The target is eukaryotic translation initiation factor 4E.

Target sequence: MPGCDYSLFKDDIAPMWEDEKNKRGGRWLITLNKQQRRSDLDRFWLETLLCLIGESFDDYSDDVCGAVVNVRAKGDKIAIWTTECENREAVTHIGRVYKERLGLPPKIVIGYQSYADTATKSSSTTKNRFVV

Starting nanobody binder, numbered sequentially along its chain: QVQLVESGGGLVQAGGSLRLSCAASGSTSILSSMGWYRQAPGKQRELVATITYFGRIKYADSVKGRFTISRDNAKNTVYLQMNSLKPEDTAVYYCRHTQIYGNRIKSYWGQGTQVTVSS

Modelled complex:
Amino acid sequence: MPGCDYSLFKDDIAPMWEDEKNKRGGRWLITLNKQQRRSDLDRFWLETLLCLIGESFDDYSDDVCGAVVNVRAKGDKIAIWTTECENREAVTHIGRVYKERLGLPPKIVIGYQSYADTATKSSSTTKNRFVV
Amino acid sequence: QVQLVESGGGLVQAGGSLRLSCAASGSTSILSSMGWYRQAPGKQRELVATITYFGRIKYADSVKGRFTISRDNAKNTVYLQMNSLKPEDTAVYYCRHTQIYGNRIKSYWGQGTQVTVSS
């Protein structure tokens, strides 16, 4: 259903954009082309939800605060959000595990964008702080 | 709105076994995970094992091969079979239930049960 957004965040963290804790964070962004909506969107979203509830990121699971899916006619996006973009070890571990859980091949690169950078720019022009 | 009842802890000699259980009641969701964390004196709370409603399991490396987690979805109850116990396993074990309910991820903690492994 184009135009839909779902945001899912841990109960002890207020809506991410209003909470100072979340404003220091960022996201691992997954972009899907139109063909991937049919083949990948639902399974990637389910895997994302399972990562959120299942302690999938070892010692860094507490850095994960939520996930967002955006369904758009031009293409869909899924993001997993973390609380602190400067926690390089946590962010890169989360990204590597998340990429593996989604089943993305090694040649596909995903990027991490800070909240501050996404708030001032579009997602297409925002530079990645990290890639995996 | 979810209540957790833990049981099964106690004192055991090294090499022995214990079985923990934790029953969840209240407004539970099938998008859920249950499991155990433990905290030894002077240490941070650490993951021991989790299992989702759909059977996905995660173990800490320190317990792999010795501990087995399982879940009875009809009873909303999770079990931890702890075999080949070592003094290093001595800790308070906390049951955790994490679920998606509405648009929030909610976690609930048990009161903890002491496991003591004597040498």

All structures and binding changes here come from a computational model, not from measurement.

Is mutating the binder from R to I at position 104 expected to enhance or reduce affinity?

Prediction: neither, so the starting design remains the running best. In CDR3, R104 forms a salt bridge with target D11 and hydrogen bonds to the backbone of target K10, D11 and I13. Isoleucine only rests against D11, suggesting that these polar bonds add little net benefit.

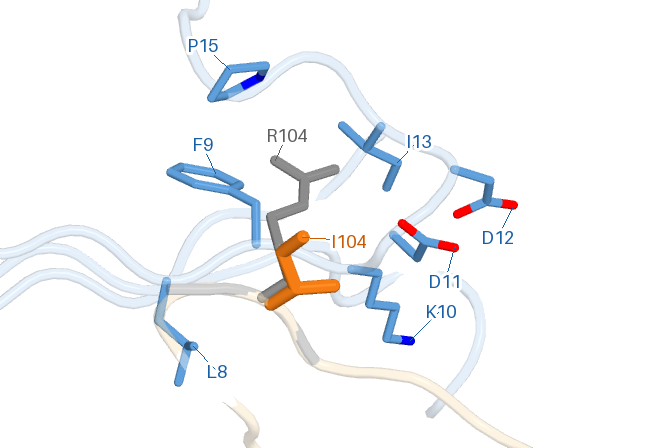
R to I at position 104 near target K10, D11 and I13, with the old side chain gray, the new one orange and target residues blue. Throughout, dashed lines are the polar contacts of just the one model drawn; only those that persist from model to model count as bonds in the text.

True or false: R to F at position 104 would boost the binder's affinity.

Prediction: false; affinity stays about level, and the running best stands. Phenylalanine also gives up the polar bonds while touching target D11. Binder G102 and N103 gain backbone hydrogen bonds with target Y6 and F9, respectively, without a clear overall advantage.

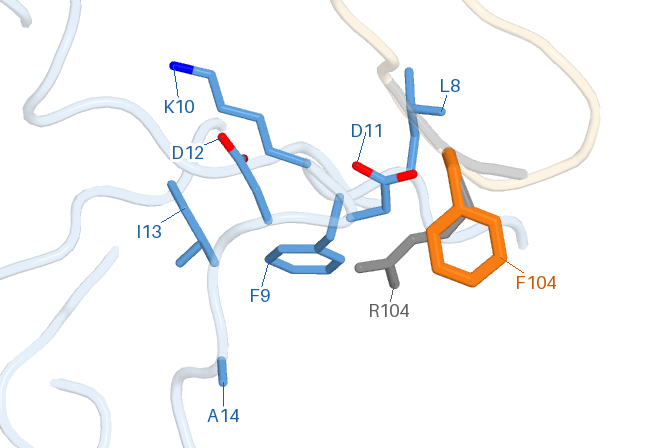
R to F at position 104, near target K10, D11 and I13.

Is binding diminished with S to T at position 32, R to Y at 56 and R to Y at 104?

Prediction: yes, diminished, and the design is dropped. CDR1 position 32 only grazes target I53 either way, and binder Y104 keeps just the D11 contact. In CDR2, Y56 meets target L50 but forfeits the salt bridge to target E47. Since position 104 tolerates other replacements, that lost bridge is a plausible cause, though it is not isolated.

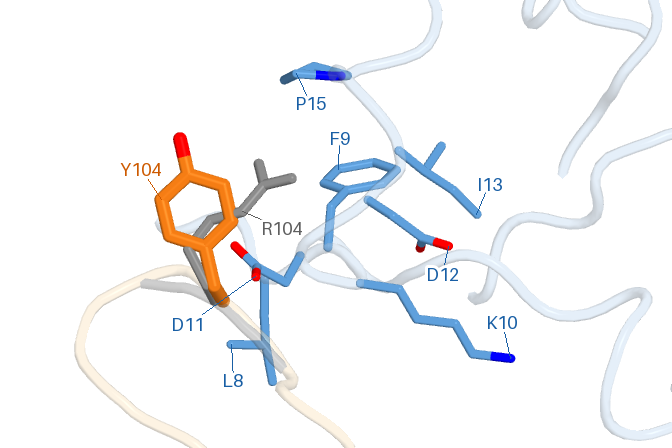
R to Y at position 104, near target K10, D11 and I13.

Are S to I at position 32, R to I at 56 and N to H at 103 together expected to enhance or reduce affinity?

Prediction: greatly reduce it, so none is kept. The model cannot place this binder reliably. Beforehand, binder S32 brushes target I53, and N103 in CDR3 brushes target S7, L8 and F9. Isoleucine at 56 cannot form the bridge to target E47, but any of the mutations could be responsible.

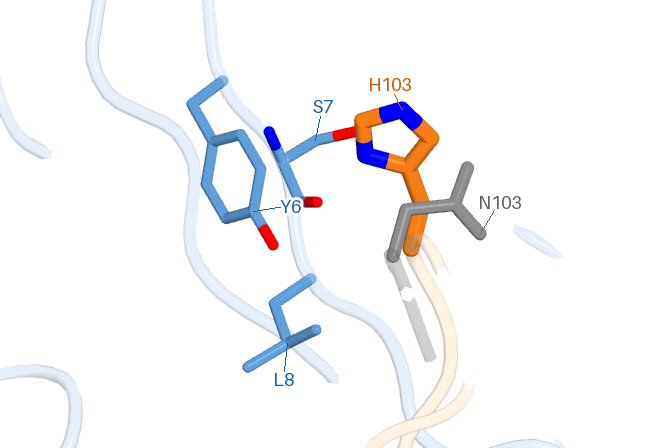
N to H at position 103, near target Y6, S7 and L8.

True or false: S to G at position 32 with I to N at 105 would boost affinity.

Prediction: false; affinity falls sharply, and the design is discarded. No dependable binding arrangement emerges. The original I105 in CDR3 nestles among target L8, F9, K10 and L52, its backbone pairing with F9 and D11. Polar asparagine probably suits this largely hydrophobic patch poorly, although glycine could also loosen CDR1.

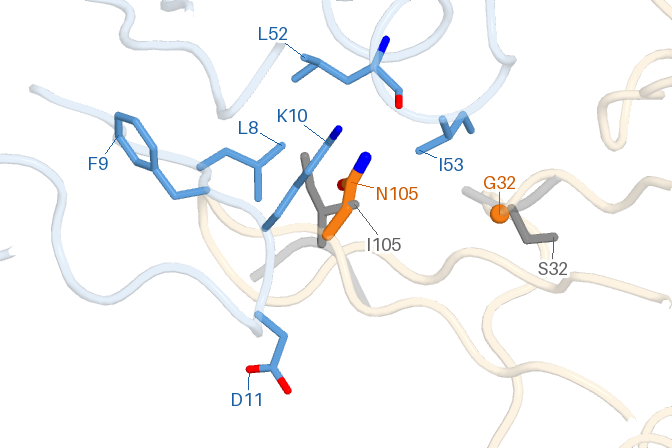
I to N at position 105 and S to G at 32, laid onto the earlier design's pose near target L8, F9, L52 and I53.

Is binding diminished with K to R at position 58 and R to K at 96?

Prediction: no, it is about unchanged, and the running best stays. Both mutations conserve positive charge, so CDR2 position 58 still pairs with target D58 and CDR3 position 96 with target E55. Binder R58 adds contact with target S56 but approaches the like-charged target R101, effects that may cancel.

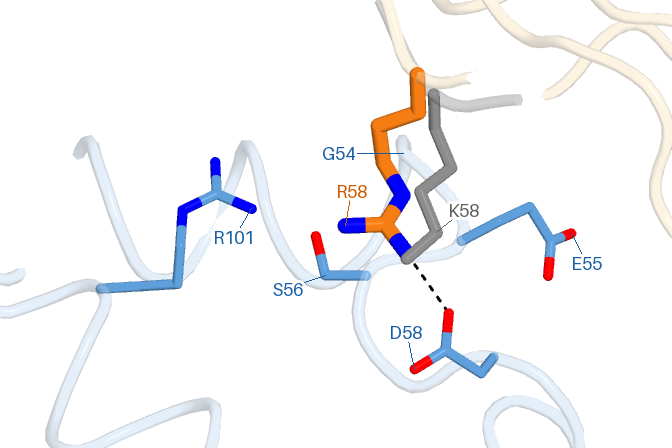
K to R at position 58, near target S56, D58 and R101.

Are F to I at position 54, K to N at 58 and I to Y at 105 together expected to enhance or reduce affinity?

Prediction: enhance it, making this design the running best. In CDR2, I54 settles against target L50, which phenylalanine only skimmed, while N58 surrenders the salt bridge to target D58. Binder Y105 retains isoleucine's contacts and also reaches target I53. Elsewhere, binder T52 gains contact with L50, and I100 loses target L49. Fuller hydrophobic coverage may explain the gain, but no single mutation can be credited.

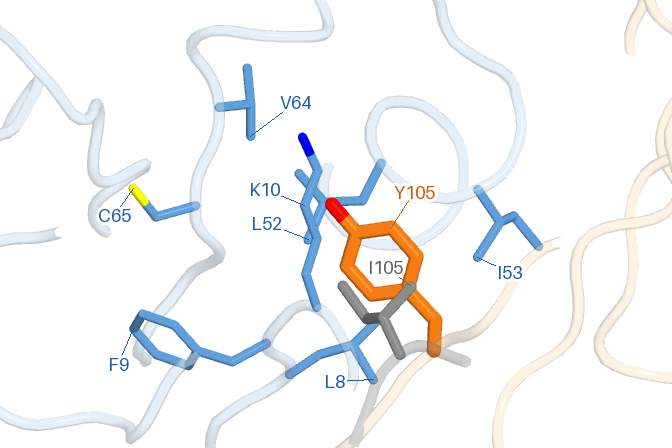
I to Y at position 105, near target L8, F9, L52 and I53.

True or false: G to E at position 102 would boost affinity.

Prediction: false; affinity stays about level, and the mutation is not kept. This CDR3 glycine only grazes target L8, and glutamate finds no lasting partner. Its charge probably stays in solvent.

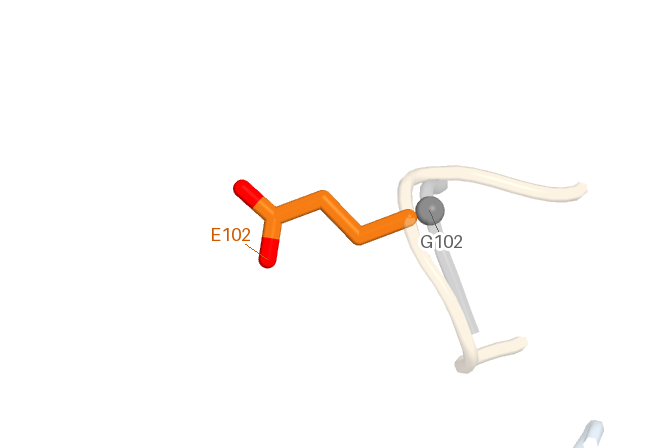
G to E at position 102, with no target residue close enough to draw.

Is binding diminished with Y to D at position 105?

Prediction: yes, severely, so tyrosine stays. The model finds no trustworthy placement for the variant. Aspartate removes the ring lying against target L8, F9, L52 and I53 and offers a charge that is costly to bury. This lone mutation suggests that the site needs a substantial hydrophobic side chain.

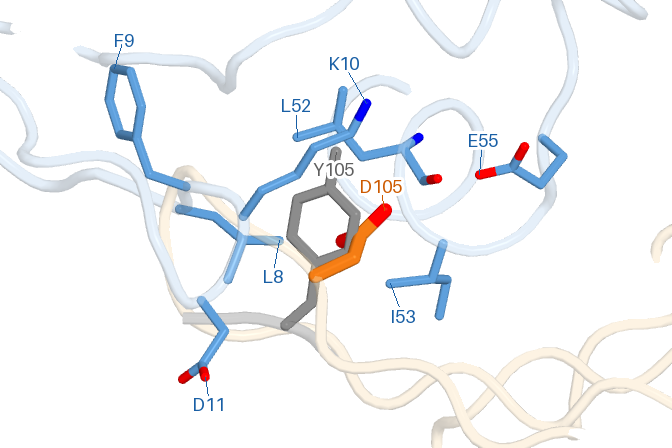
Y to D at position 105, laid onto the earlier design's pose near target L8, F9, L52 and I53.

Is T to I at position 28 expected to enhance or reduce affinity?

Prediction: neither, and the running best stands. This CDR1 position makes no consistent target contact with either side chain, so the added hydrophobic surface has nothing to cover. Binder R104 loses its hydrogen bond to the target D11 backbone at no evident cost.

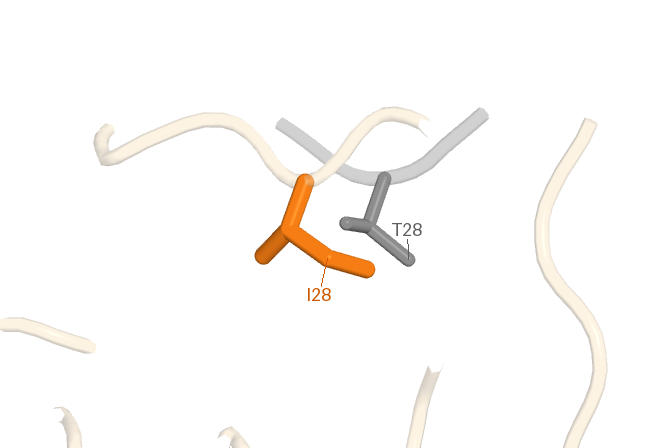
T to I at position 28, with no target residue close enough to draw.

True or false: R to N at position 104 would boost affinity.

Prediction: false; affinity holds about steady, and arginine stays. Asparagine hydrogen bonds to the backbone of target F9 and K10, where arginine reaches K10, D11 and I13. Both touch D11. With aliphatic, aromatic and polar replacements all tolerated, this position appears permissive.

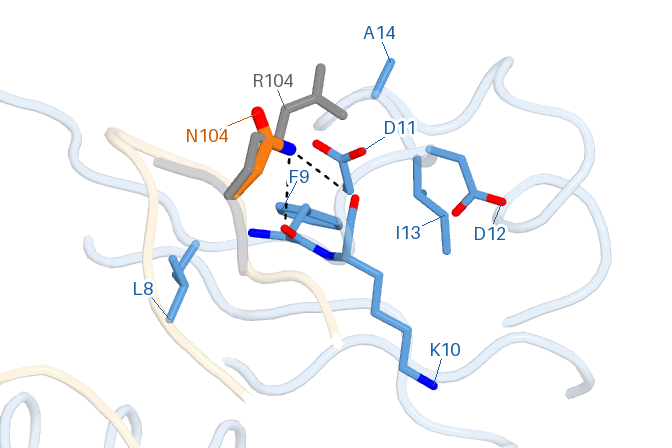
R to N at position 104, near target F9, K10 and D11.

Is binding diminished with L to V at position 31 and Y to N at 105?

Prediction: yes, greatly, and the design is dropped. CDR1 position 31 only brushes target I53 before and after. Binder N105 keeps the backbone pairing with target F9 and D11 and still touches K10 and L52, but loses side-chain packing with L8, F9 and I53. Backbone pairing alone seems insufficient, though valine may share the blame.

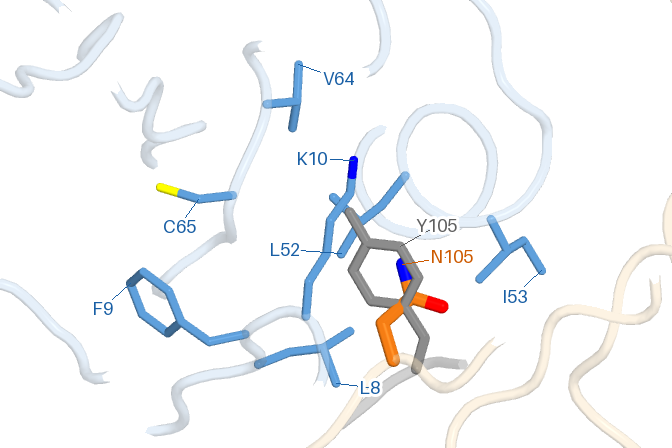
Y to N at position 105, near target L8, F9, L52 and I53.

Is I to A at position 100 expected to enhance or reduce affinity?

Prediction: enhance it, and this design becomes the running best. The CDR3 isoleucine presses against target L8 and I53, which alanine scarcely reaches. Binder T52 also loses contact with target L50, and R104 its hydrogen bond to the target D11 backbone. These losses do not explain the improvement; relief of crowding is one possibility.

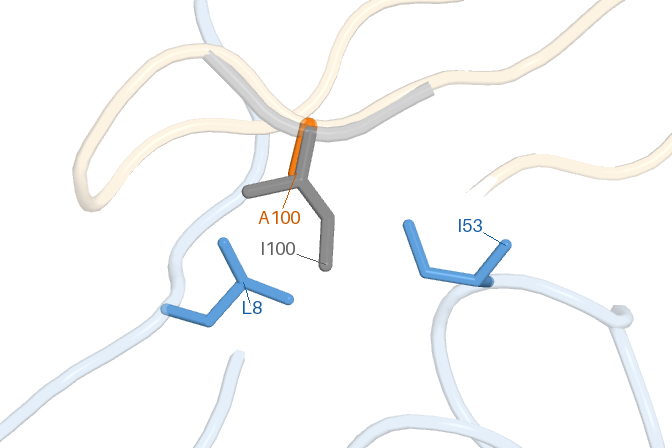
I to A at position 100, near target L8 and I53.

True or false: L to V at position 31 with G to I at 102 would boost affinity.

Prediction: false; affinity drops steeply, and neither is kept. In the running best, binder L31 lies against target L49 and I53, whereas the shorter valine only grazes I53. Binder I102 finds no steady partner, and Y105 loses I53. New contacts, including binder T98's hydrogen bond to target E55, do not compensate. Since position 102 tolerates glutamate, suspicion leans toward valine, though the pair is not separated.

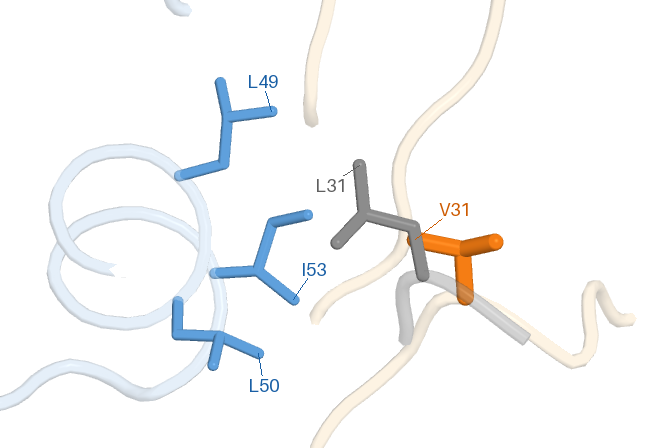
L to V at position 31, near target L49, L50 and I53.

Is binding diminished with T to F at position 52 and T to V at 98?

Prediction: no, it is enhanced, and this design becomes the running best. In CDR2, threonine hardly reaches target G54, but F52 spreads across target L50, I53 and G54. In CDR3, V98 retains contact with I53 and adds target E55. Covering this nonpolar helix surface plausibly outweighs the hydrogen bonds lost from binder L47 and T50 to target D59 and G54, respectively. Each mutation's share is unknown.

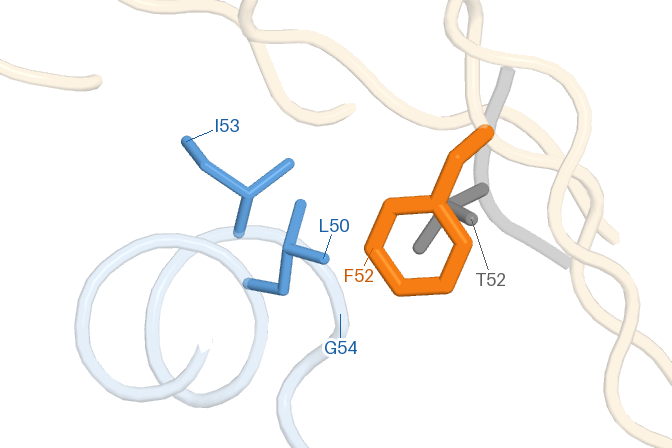
T to F at position 52, near target L50, I53 and G54.

Are L to E at position 31, V to M at 98 and K to H at 106 together expected to enhance or reduce affinity?

Prediction: strongly reduce it, so the running best stands. The binder's placement becomes uncertain, leaving only the old contacts as clues. Glutamate puts charge where leucine meets target L49 and I53, methionine may crowd target I53 and E55, and histidine replaces a CDR3 lysine touching target D11. Any of these could contribute.

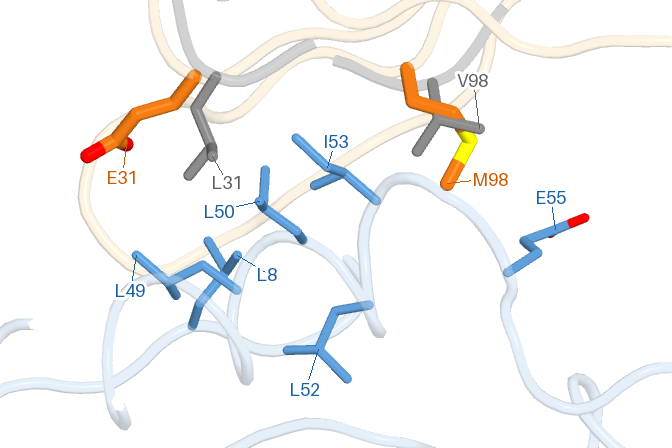
V to M at position 98 and L to E at 31, near target L49, I53 and E55.

True or false: R to S at position 56 would boost affinity.

Prediction: false; affinity falls sharply, and arginine stays. Binder R56 forms a salt bridge with target E47 and leans on target L50, despite the positive target R101 nearby. Serine makes no stable contact, and binder L31 and I54 lose target L49 and L50, respectively. Arginine's reach and charge appear to anchor this edge, consistent with the earlier designs that replace it.

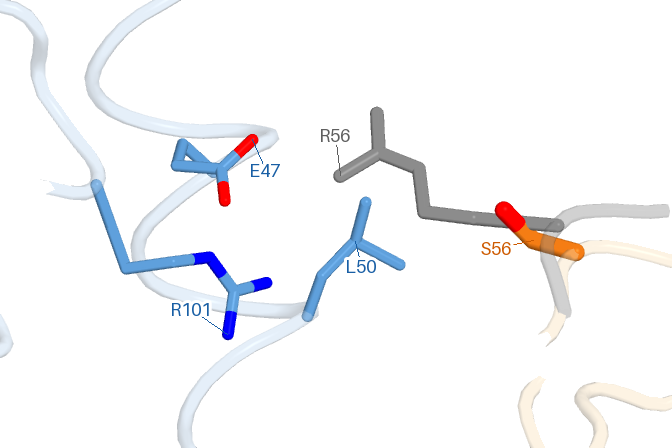
R to S at position 56, near target E47, L50 and R101.

Is binding diminished with S to D at position 33?

Prediction: yes, greatly, and serine stays. This CDR1 serine hydrogen bonds to the backbone of target I53. Aspartate still touches I53 but cannot ordinarily donate such a bond. Binder L31 loses target L49 and I53, and framework Y37 switches its hydrogen bond from target E55 to the G54 backbone. The charge probably unsettles the surrounding interface.

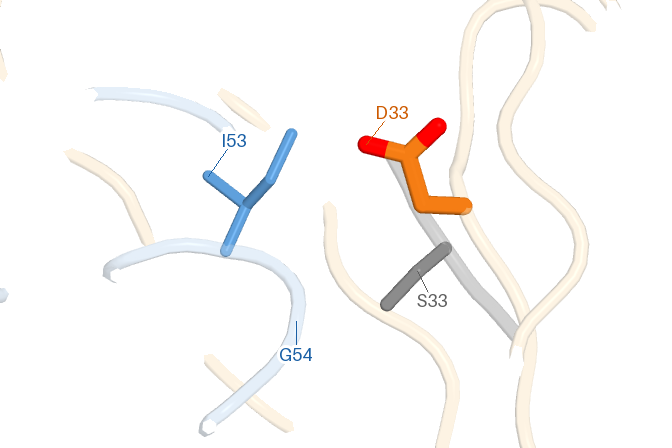
S to D at position 33, near target I53 and G54.

The overall best design carries T to F at position 52, F to I at 54, K to N at 58, T to V at 98, I to A at 100 and I to Y at 105. It is predicted to bind far better than the start, with a confidently modelled interface.

Final sequence: QVQLVESGGGLVQAGGSLRLSCAASGSTSILSSMGWYRQAPGKQRELVATIFYIGRINYADSVKGRFTISRDNAKNTVYLQMNSLKPEDTAVYYCRHVQAYGNRYKSYWGQGTQVTVSS

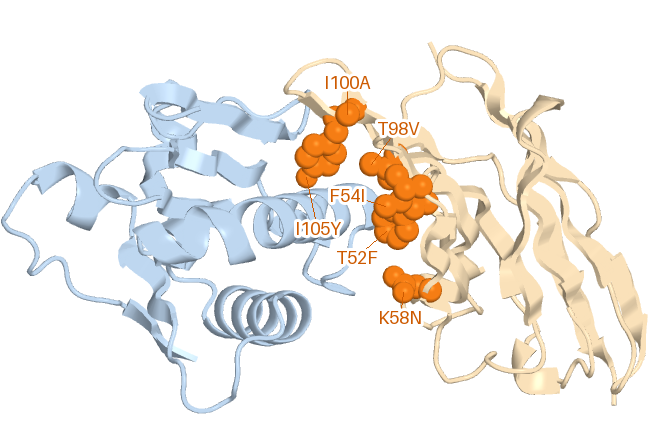
The final complex, with the target pale blue, the binder pale orange and side chains that differ from the start as orange spheres.

The predictions favor hydrophobic coverage of target L49, L50 and I53, supplied by binder L31, F52, I54 and V98, with small alanine preferred to isoleucine at 100. Binder position 105 needs a large hydrophobic or aromatic side chain against target L8, F9 and L52, alongside backbone pairing with F9 and D11.

The favored polar anchors are binder S33, bonding to the target I53 backbone, and R56, pairing with target E47. Binder Y37 and R96 hold target E55, though their necessity is untested. Positions 28, 102 and 104 offer no predicted gain from the single mutations tried. The predictions argue against aspartate at 33 or 105 and losing arginine at 56, and, less certainly, against asparagine at 105 or a shorter or charged side chain at 31.